Scientist: The target is a zinc finger CGNR domain-containing protein from Actinomycetes, possibly just one domain of it. Its sequence is: MPSLPSGADGRTALALVGTIAHDGEGGVADHFAEDREVDAWLAEHFPGLAPRHHDEAERLRAIRFAARSAFAAAVAPHPASRVERQRRMSDREAGELLTAALVALDAKPAFVIGENGVSMALATTATGQTLVEGSLALAVSDFLTGPLATRLRSCQAPRCVRYFVQEHGRQQWCKASCGNRARAARFAERRR

The starting design is a 63-residue minibinder: SQAERAAREFIRQLKEVLALAERKGNKEAAEIVREYVKAQEKFLRRGRPRINLIALYRLRRMA

Which part of the target is the site?

Colleague: It takes in a largely helical stretch from Leu138 to Thr150, strand residues such as Pro109, Met120 and Leu122, the loop from Leu4 to Ala8, and Ala74, Ala76 and Pro77. The structures and the effects on binding all come from a model, with nothing measured in an experiment.

Scientist: The first candidate changes the binder's arginine 58 to aspartate, in helix 3. What does the arginine touch, and what happens?

Colleague: The starting design cannot be placed reliably on the target, so none of its residues has contacts I can name. Predicted affinity decreases. The mutation reverses a charge and shortens the side chain, but the placement stays uncertain, so no contact explains the loss.

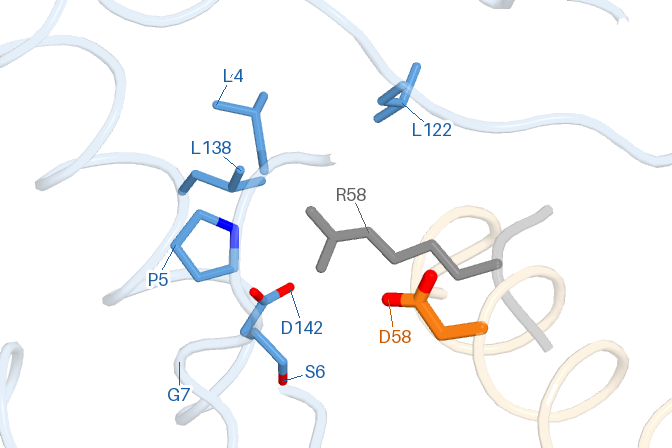
Arginine 58 (gray) to aspartate (orange), with target residues in blue, including Leu4, Ser6 and Asp142. These views use one predicted model apiece and draw its polar contacts as dashes; the text counts only contacts that most of the models share.

Scientist: What about tyrosine 36 to arginine, in helix 2, with arginine 58 to valine?

Colleague: Predicted affinity is about the same, and neither mutation is kept. The pair moves a positive charge from helix 3 to helix 2 without settling how the binder sits. Both mutations might be neutral, or their effects might cancel.

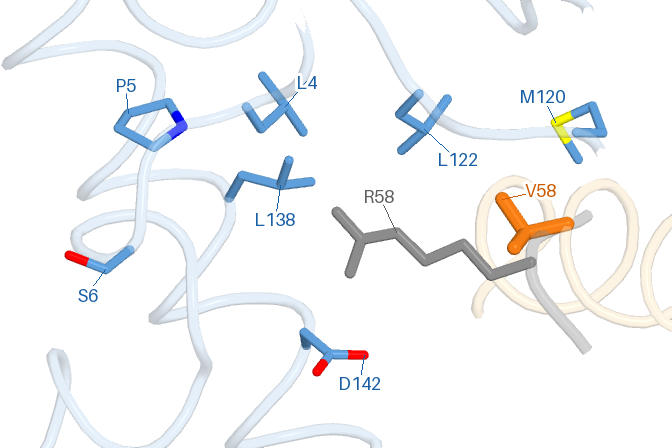
Arginine 58 to valine, with target residues including Ser6, Leu138 and Asp142.

Scientist: And arginine 50 to methionine, in the loop between those helices?

Colleague: The predicted effect is negative. Methionine is long and flexible too, but lacks arginine's charge and side-chain hydrogen bond donors. With no dependable complex, I cannot say whether those are what is missed.

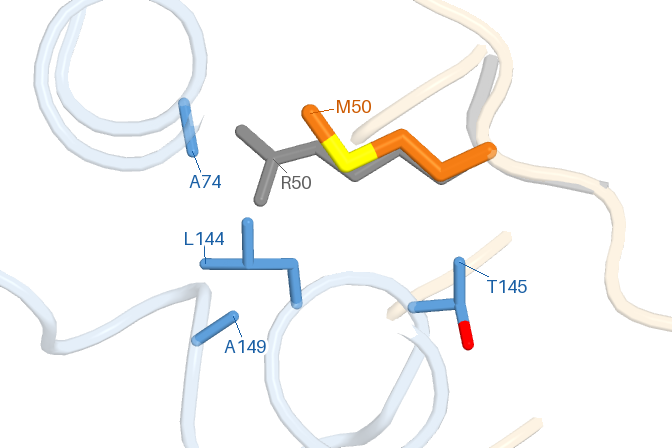
Arginine 50 to methionine, with the target's Ala74, Leu144, Thr145 and Ala149.

Scientist: Suppose we change arginine 48 to methionine, in the same loop, and arginine 58 to threonine.

Colleague: Predicted affinity decreases relative to the start. Two positive charges go at once, and the binder's position remains unresolved, so neither mutation can be singled out.

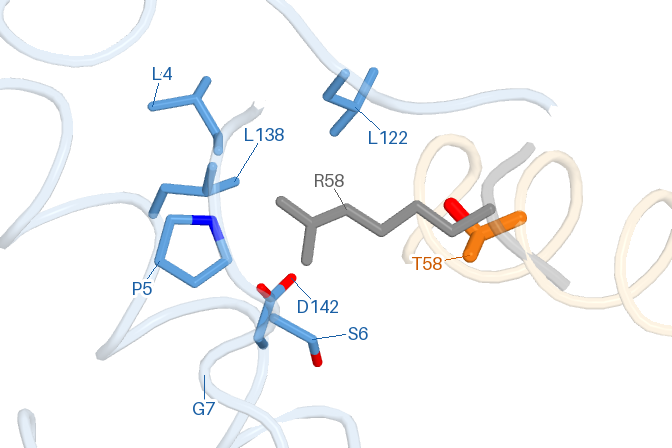
Arginine 58 to threonine, with target residues including Leu4, Pro5 and Asp142.

Scientist: How does phenylalanine 43 to tyrosine, in helix 2, fare with arginine 50 to serine?

Colleague: That pair has a negative predicted effect. The ring gains a hydroxyl, while the loop trades a long charged side chain for a short neutral one. There are no trustworthy contacts to account for the result.

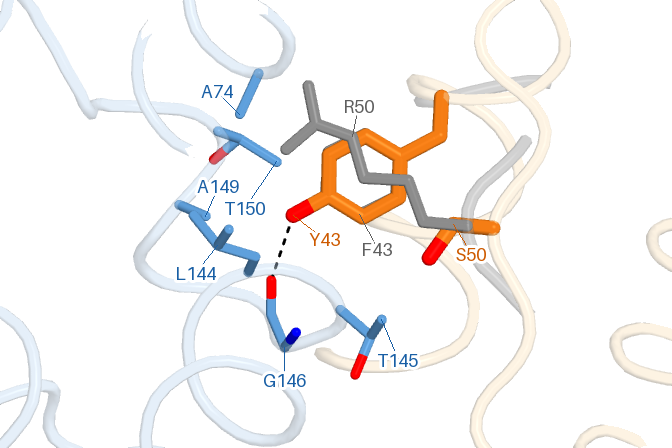
Phenylalanine 43 to tyrosine and arginine 50 to serine, with target residues including Ala74, Thr145 and Thr150.

Scientist: What does arginine 50 to phenylalanine do by itself?

Colleague: Predicted affinity decreases, with the binding geometry still unclear. Since methionine also does worse, I infer that hydrophobic bulk is a poor substitute for arginine in this loop position.

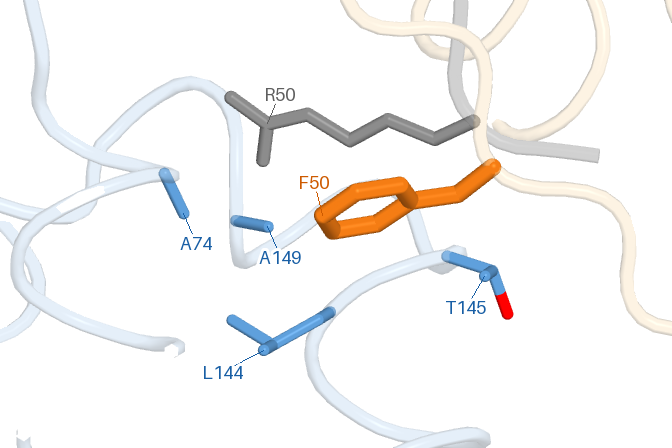
Arginine 50 to phenylalanine, with the target's Ala74, Leu144, Thr145 and Ala149.

Scientist: Take tyrosine 36 to phenylalanine together with arginine 50 to leucine.

Colleague: Here the predicted effect is negative, and no clear interface forms. That fits the other hydrophobic replacements at position 50, although losing the hydroxyl at position 36 could contribute.

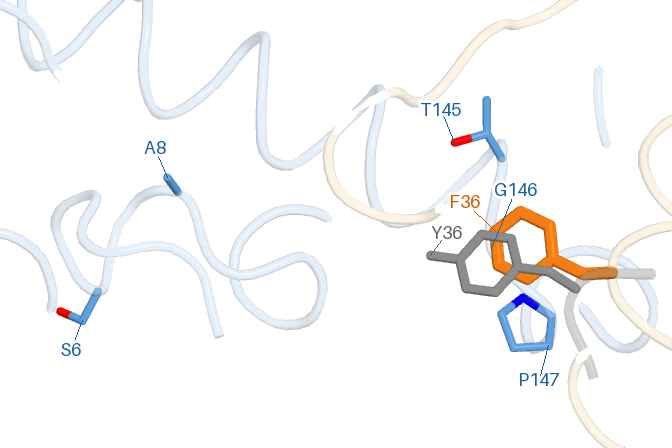
Tyrosine 36 to phenylalanine, with target residues including Gly146 and Pro147.

Scientist: What follows from phenylalanine 43 to arginine?

Colleague: A decrease in predicted affinity. A flexible, charged side chain replaces a nonpolar ring. The position may prefer a hydrophobic surface, but the modelled complex is too uncertain to show it.

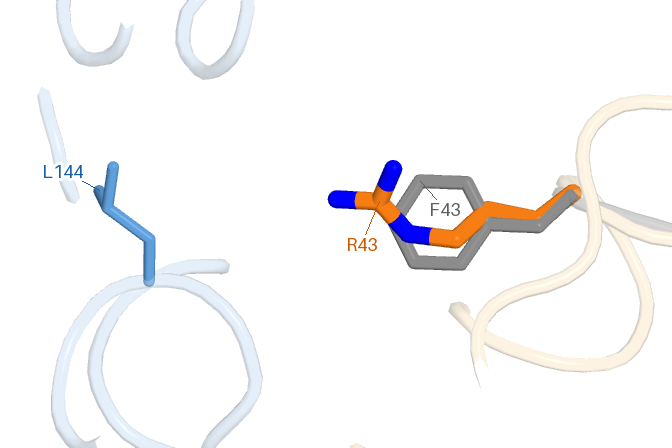
Phenylalanine 43 to arginine, with the old binder laid onto the new pose and the target's Leu144 drawn.

Scientist: And tyrosine 36 to isoleucine, with isoleucine 51 to glutamine in the loop?

Colleague: Their combined predicted effect is negative. Helix 2 swaps an aromatic ring for a branched side chain, and the loop becomes more polar. Without a settled interface, the cause stays open.

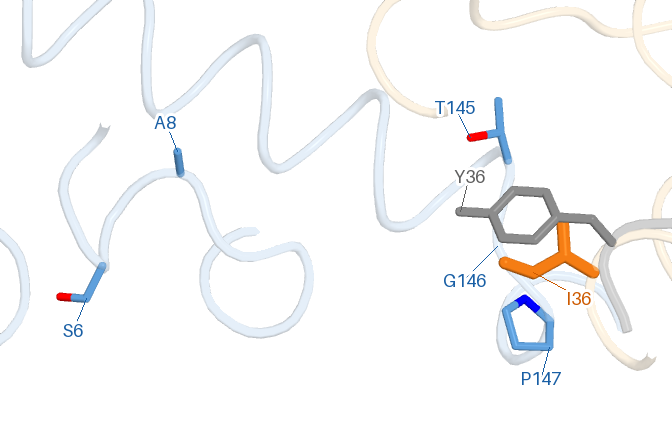
Tyrosine 36 to isoleucine, with target residues including Thr145, Gly146 and Pro147.

Scientist: Another candidate changes glutamine 40 to histidine and phenylalanine 43 to leucine, both in helix 2. How does it compare?

Colleague: Predicted affinity decreases, again without usable contacts. The positions lie about a helical turn apart, so both mutations reshape the same face, one adding a ring and the other removing one. Their effects cannot be separated.

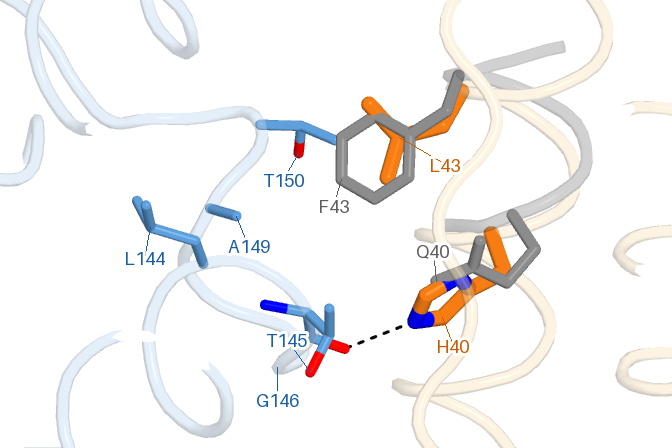
Phenylalanine 43 to leucine and glutamine 40 to histidine, with target residues including Thr145, Ala149 and Thr150.

Scientist: What about glutamine 40 to asparagine with arginine 58 to tryptophan?

Colleague: The predicted effect is negative. One mutation shortens an amide side chain, and the other replaces a charge with a bulky ring system. Where this candidate sits is too doubtful to support an explanation.

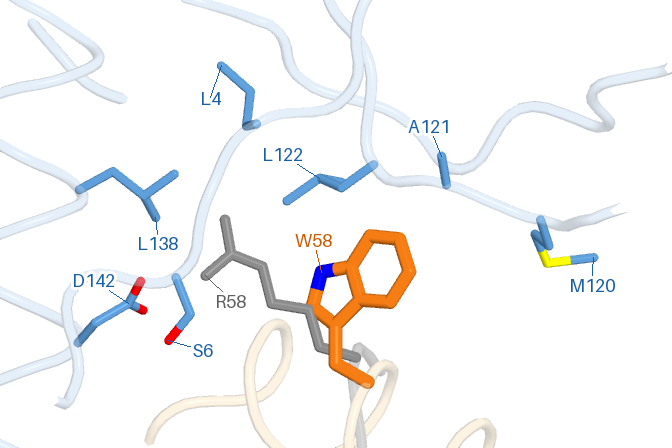
Arginine 58 to tryptophan, with target residues including Met120, Leu138 and Asp142.

Scientist: And arginine 61 to lysine, in helix 3?

Colleague: Predicted affinity is essentially unchanged, and the placement is no clearer. Lysine preserves the positive charge and much of the length, which may be why. The start remains the best design so far.

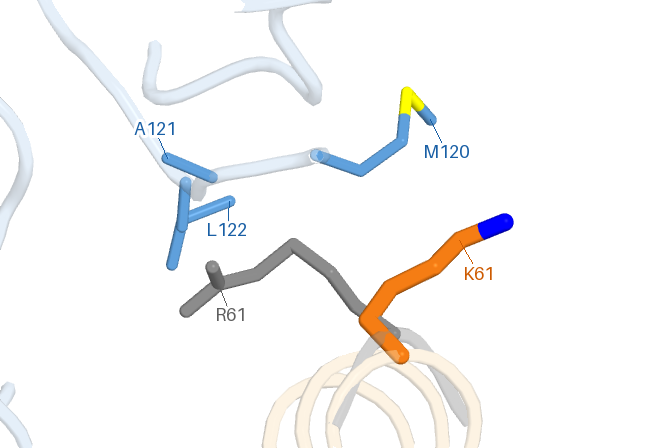
Arginine 61 to lysine, with the target's Met120, Ala121 and Leu122.

Scientist: What happens with phenylalanine 43 to tryptophan?

Colleague: The phenylalanine has no contacts I can assign. With the mutation, predicted affinity increases, and this becomes the best design so far. The binder now has a well-defined position, with Trp43 resting against the target's Thr145, Ala149 and Thr150. Threonine and alanine both offer methyl groups, and the broad indole probably covers this patch of small side chains better than a single ring can.

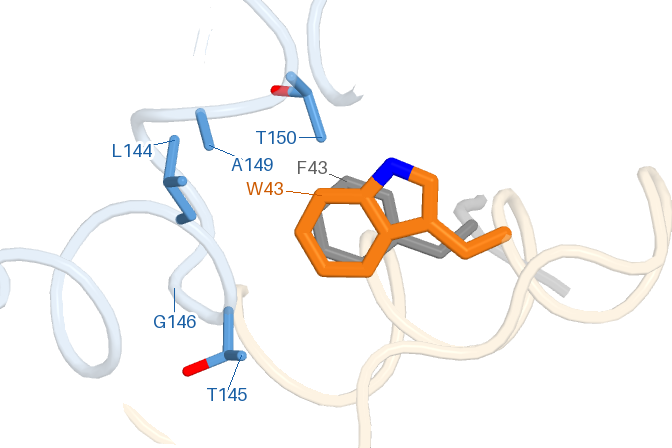
Phenylalanine 43 to tryptophan, with target residues including Thr145, Ala149 and Thr150.

Scientist: From that design, what does tryptophan 43 to tyrosine do?

Colleague: It removes the indole lying across the target's Thr145, Ala149 and Thr150. The predicted effect is negative, and the binder loses its defined placement. Aromatic character alone seems insufficient, so tryptophan's size or shape is likely to matter. Trp43 stays.

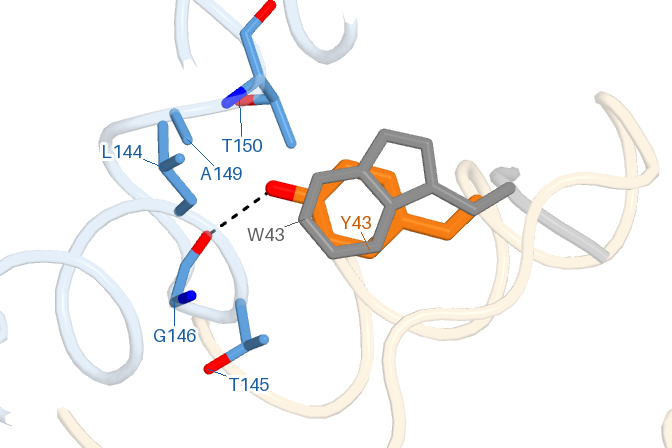
Tryptophan 43 to tyrosine, with target residues including Thr145, Ala149 and Thr150.

Scientist: Consider glutamine 40 to histidine together with arginine 61 to tyrosine.

Colleague: The binder's Gln40 hydrogen bonds to the backbone of the target's Thr145. Its Arg61 bonds to the backbone of the target's Met120 and also lies against that residue. Predicted affinity increases greatly, and both mutations join Trp43 in the best design so far.

His40 keeps the backbone hydrogen bond and adds packing against Thr145. Tyr61 stays against Met120 without the hydrogen bond, and the binder's Arg50 stops packing against Thr145. The flat, less flexible rings may fit these surfaces well enough to outweigh those losses, but the gain belongs to the pair. His40 appeared earlier in a candidate that did worse, alongside Leu43, so it guarantees nothing by itself.

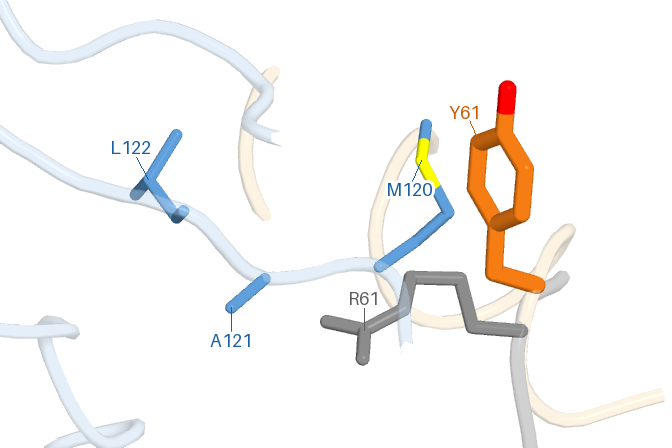
Arginine 61 to tyrosine, with the target's Met120, Ala121 and Leu122.

Scientist: How about alanine 39 to isoleucine, in helix 2, with isoleucine 54 to phenylalanine, in helix 3?

Colleague: Ala39 sits against the target's Pro147, and Ile54 against its Leu138. The predicted effect is strongly negative, so neither mutation is kept. Both larger residues retain those partners and reach further across the target, Ile39 to Gly146 and Thr150, and Phe54 to Ala107 and Leu122. The contacts alone do not explain the loss. Perhaps extra bulk at one or both positions crowds an already close fit.

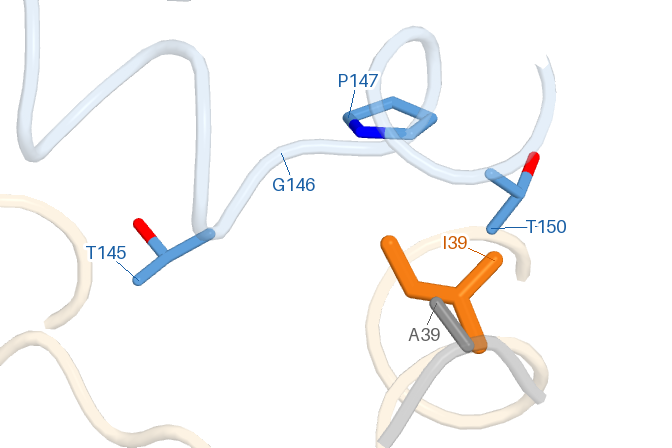
Alanine 39 to isoleucine, with the target's Thr145, Gly146, Pro147 and Thr150.

Scientist: What if we change histidine 40 to glutamine and tryptophan 43 to phenylalanine, keeping Tyr61?

Colleague: His40 has both a hydrogen bond and packing with the target's Thr145, while Trp43 covers Thr145, Ala149 and Thr150. With the starting residues restored, predicted affinity decreases sharply. Gln40 retains the hydrogen bond and Phe43 still meets Ala149 and Thr150, but neither packs against Thr145. The binder's Arg50 resumes that contact, apparently without compensating. This suggests that covering Thr145 from helix 2 matters, and His40 and Trp43 stay.

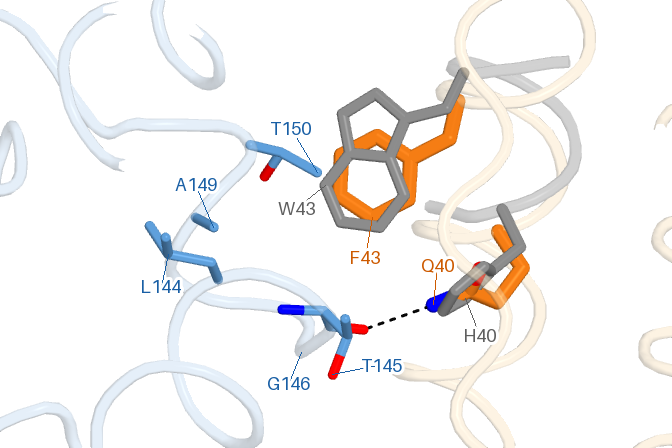
Tryptophan 43 to phenylalanine and histidine 40 to glutamine, with target residues including Thr145, Ala149 and Thr150.

Scientist: And lysine 42 to tyrosine, in helix 2, with isoleucine 51 to valine, in the loop?

Colleague: Lys42 has no consistent contact with the target, and Ile51 only grazes its Thr145. The predicted effect is positive, and both mutations are carried forward. Tyr42 just brushes the target's Thr150, while Val51 remains at the fringe of Thr145. Such faint contacts do not explain the gain, which might come from a change within the binder's own helix or loop.

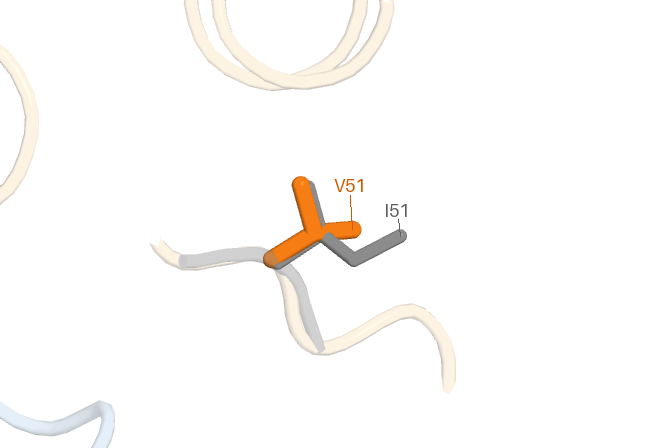
Isoleucine 51 to valine, with no target residue close enough to be drawn.

Scientist: Which design ranks highest overall?

Colleague: The one carrying His40, Tyr42, Trp43, Val51 and Tyr61. Its predicted affinity is far above that of the start, and its interface is modelled with confidence. Its sequence is: SQAERAAREFIRQLKEVLALAERKGNKEAAEIVREYVKAHEYWLRRGRPRVNLIALYRLRYMA

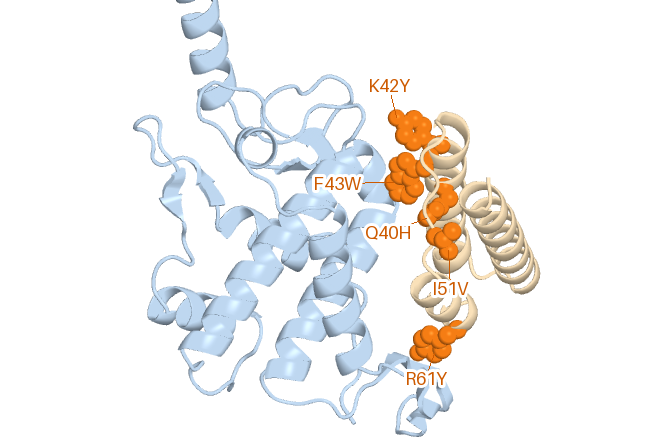
The whole final complex, with the target pale blue, the binder pale orange and the side chains that differ from the start as orange spheres.

Scientist: So what does this target want from a binder?

Colleague: The predictions favor a helix laid along the target's Thr145 to Thr150. The clearest preference is for a broad tryptophan ring at binder position 43, accompanied by a histidine at 40 that both packs against Thr145 and bonds to its backbone. The binder's Glu35, Tyr36 and small Ala39 gather around the target's Pro147. On helix 3, the favored design offers nonpolar and aromatic surfaces: Ile54 against the target's Leu138, Tyr57 against Pro109 and Met120, and Tyr61 against Ser119 and Met120.

Polar side chains complete the modelled interface. The binder's Arg50 hydrogen bonds to the target backbone at Ala74 and Leu144, its Asn52 bonds to Thr145, and its Arg48 rests against Ala76 and Pro77. Its Arg58 bonds to the target backbone at Leu4 and Pro5 and forms a salt bridge with Asp142, which an aspartate would be expected to repel.

The predictions argue against that negative charge at 58, hydrophobic replacements at 50, smaller rings or arginine at 43, and enlarging 39 and 54 together, even though the larger pair touches more of the target.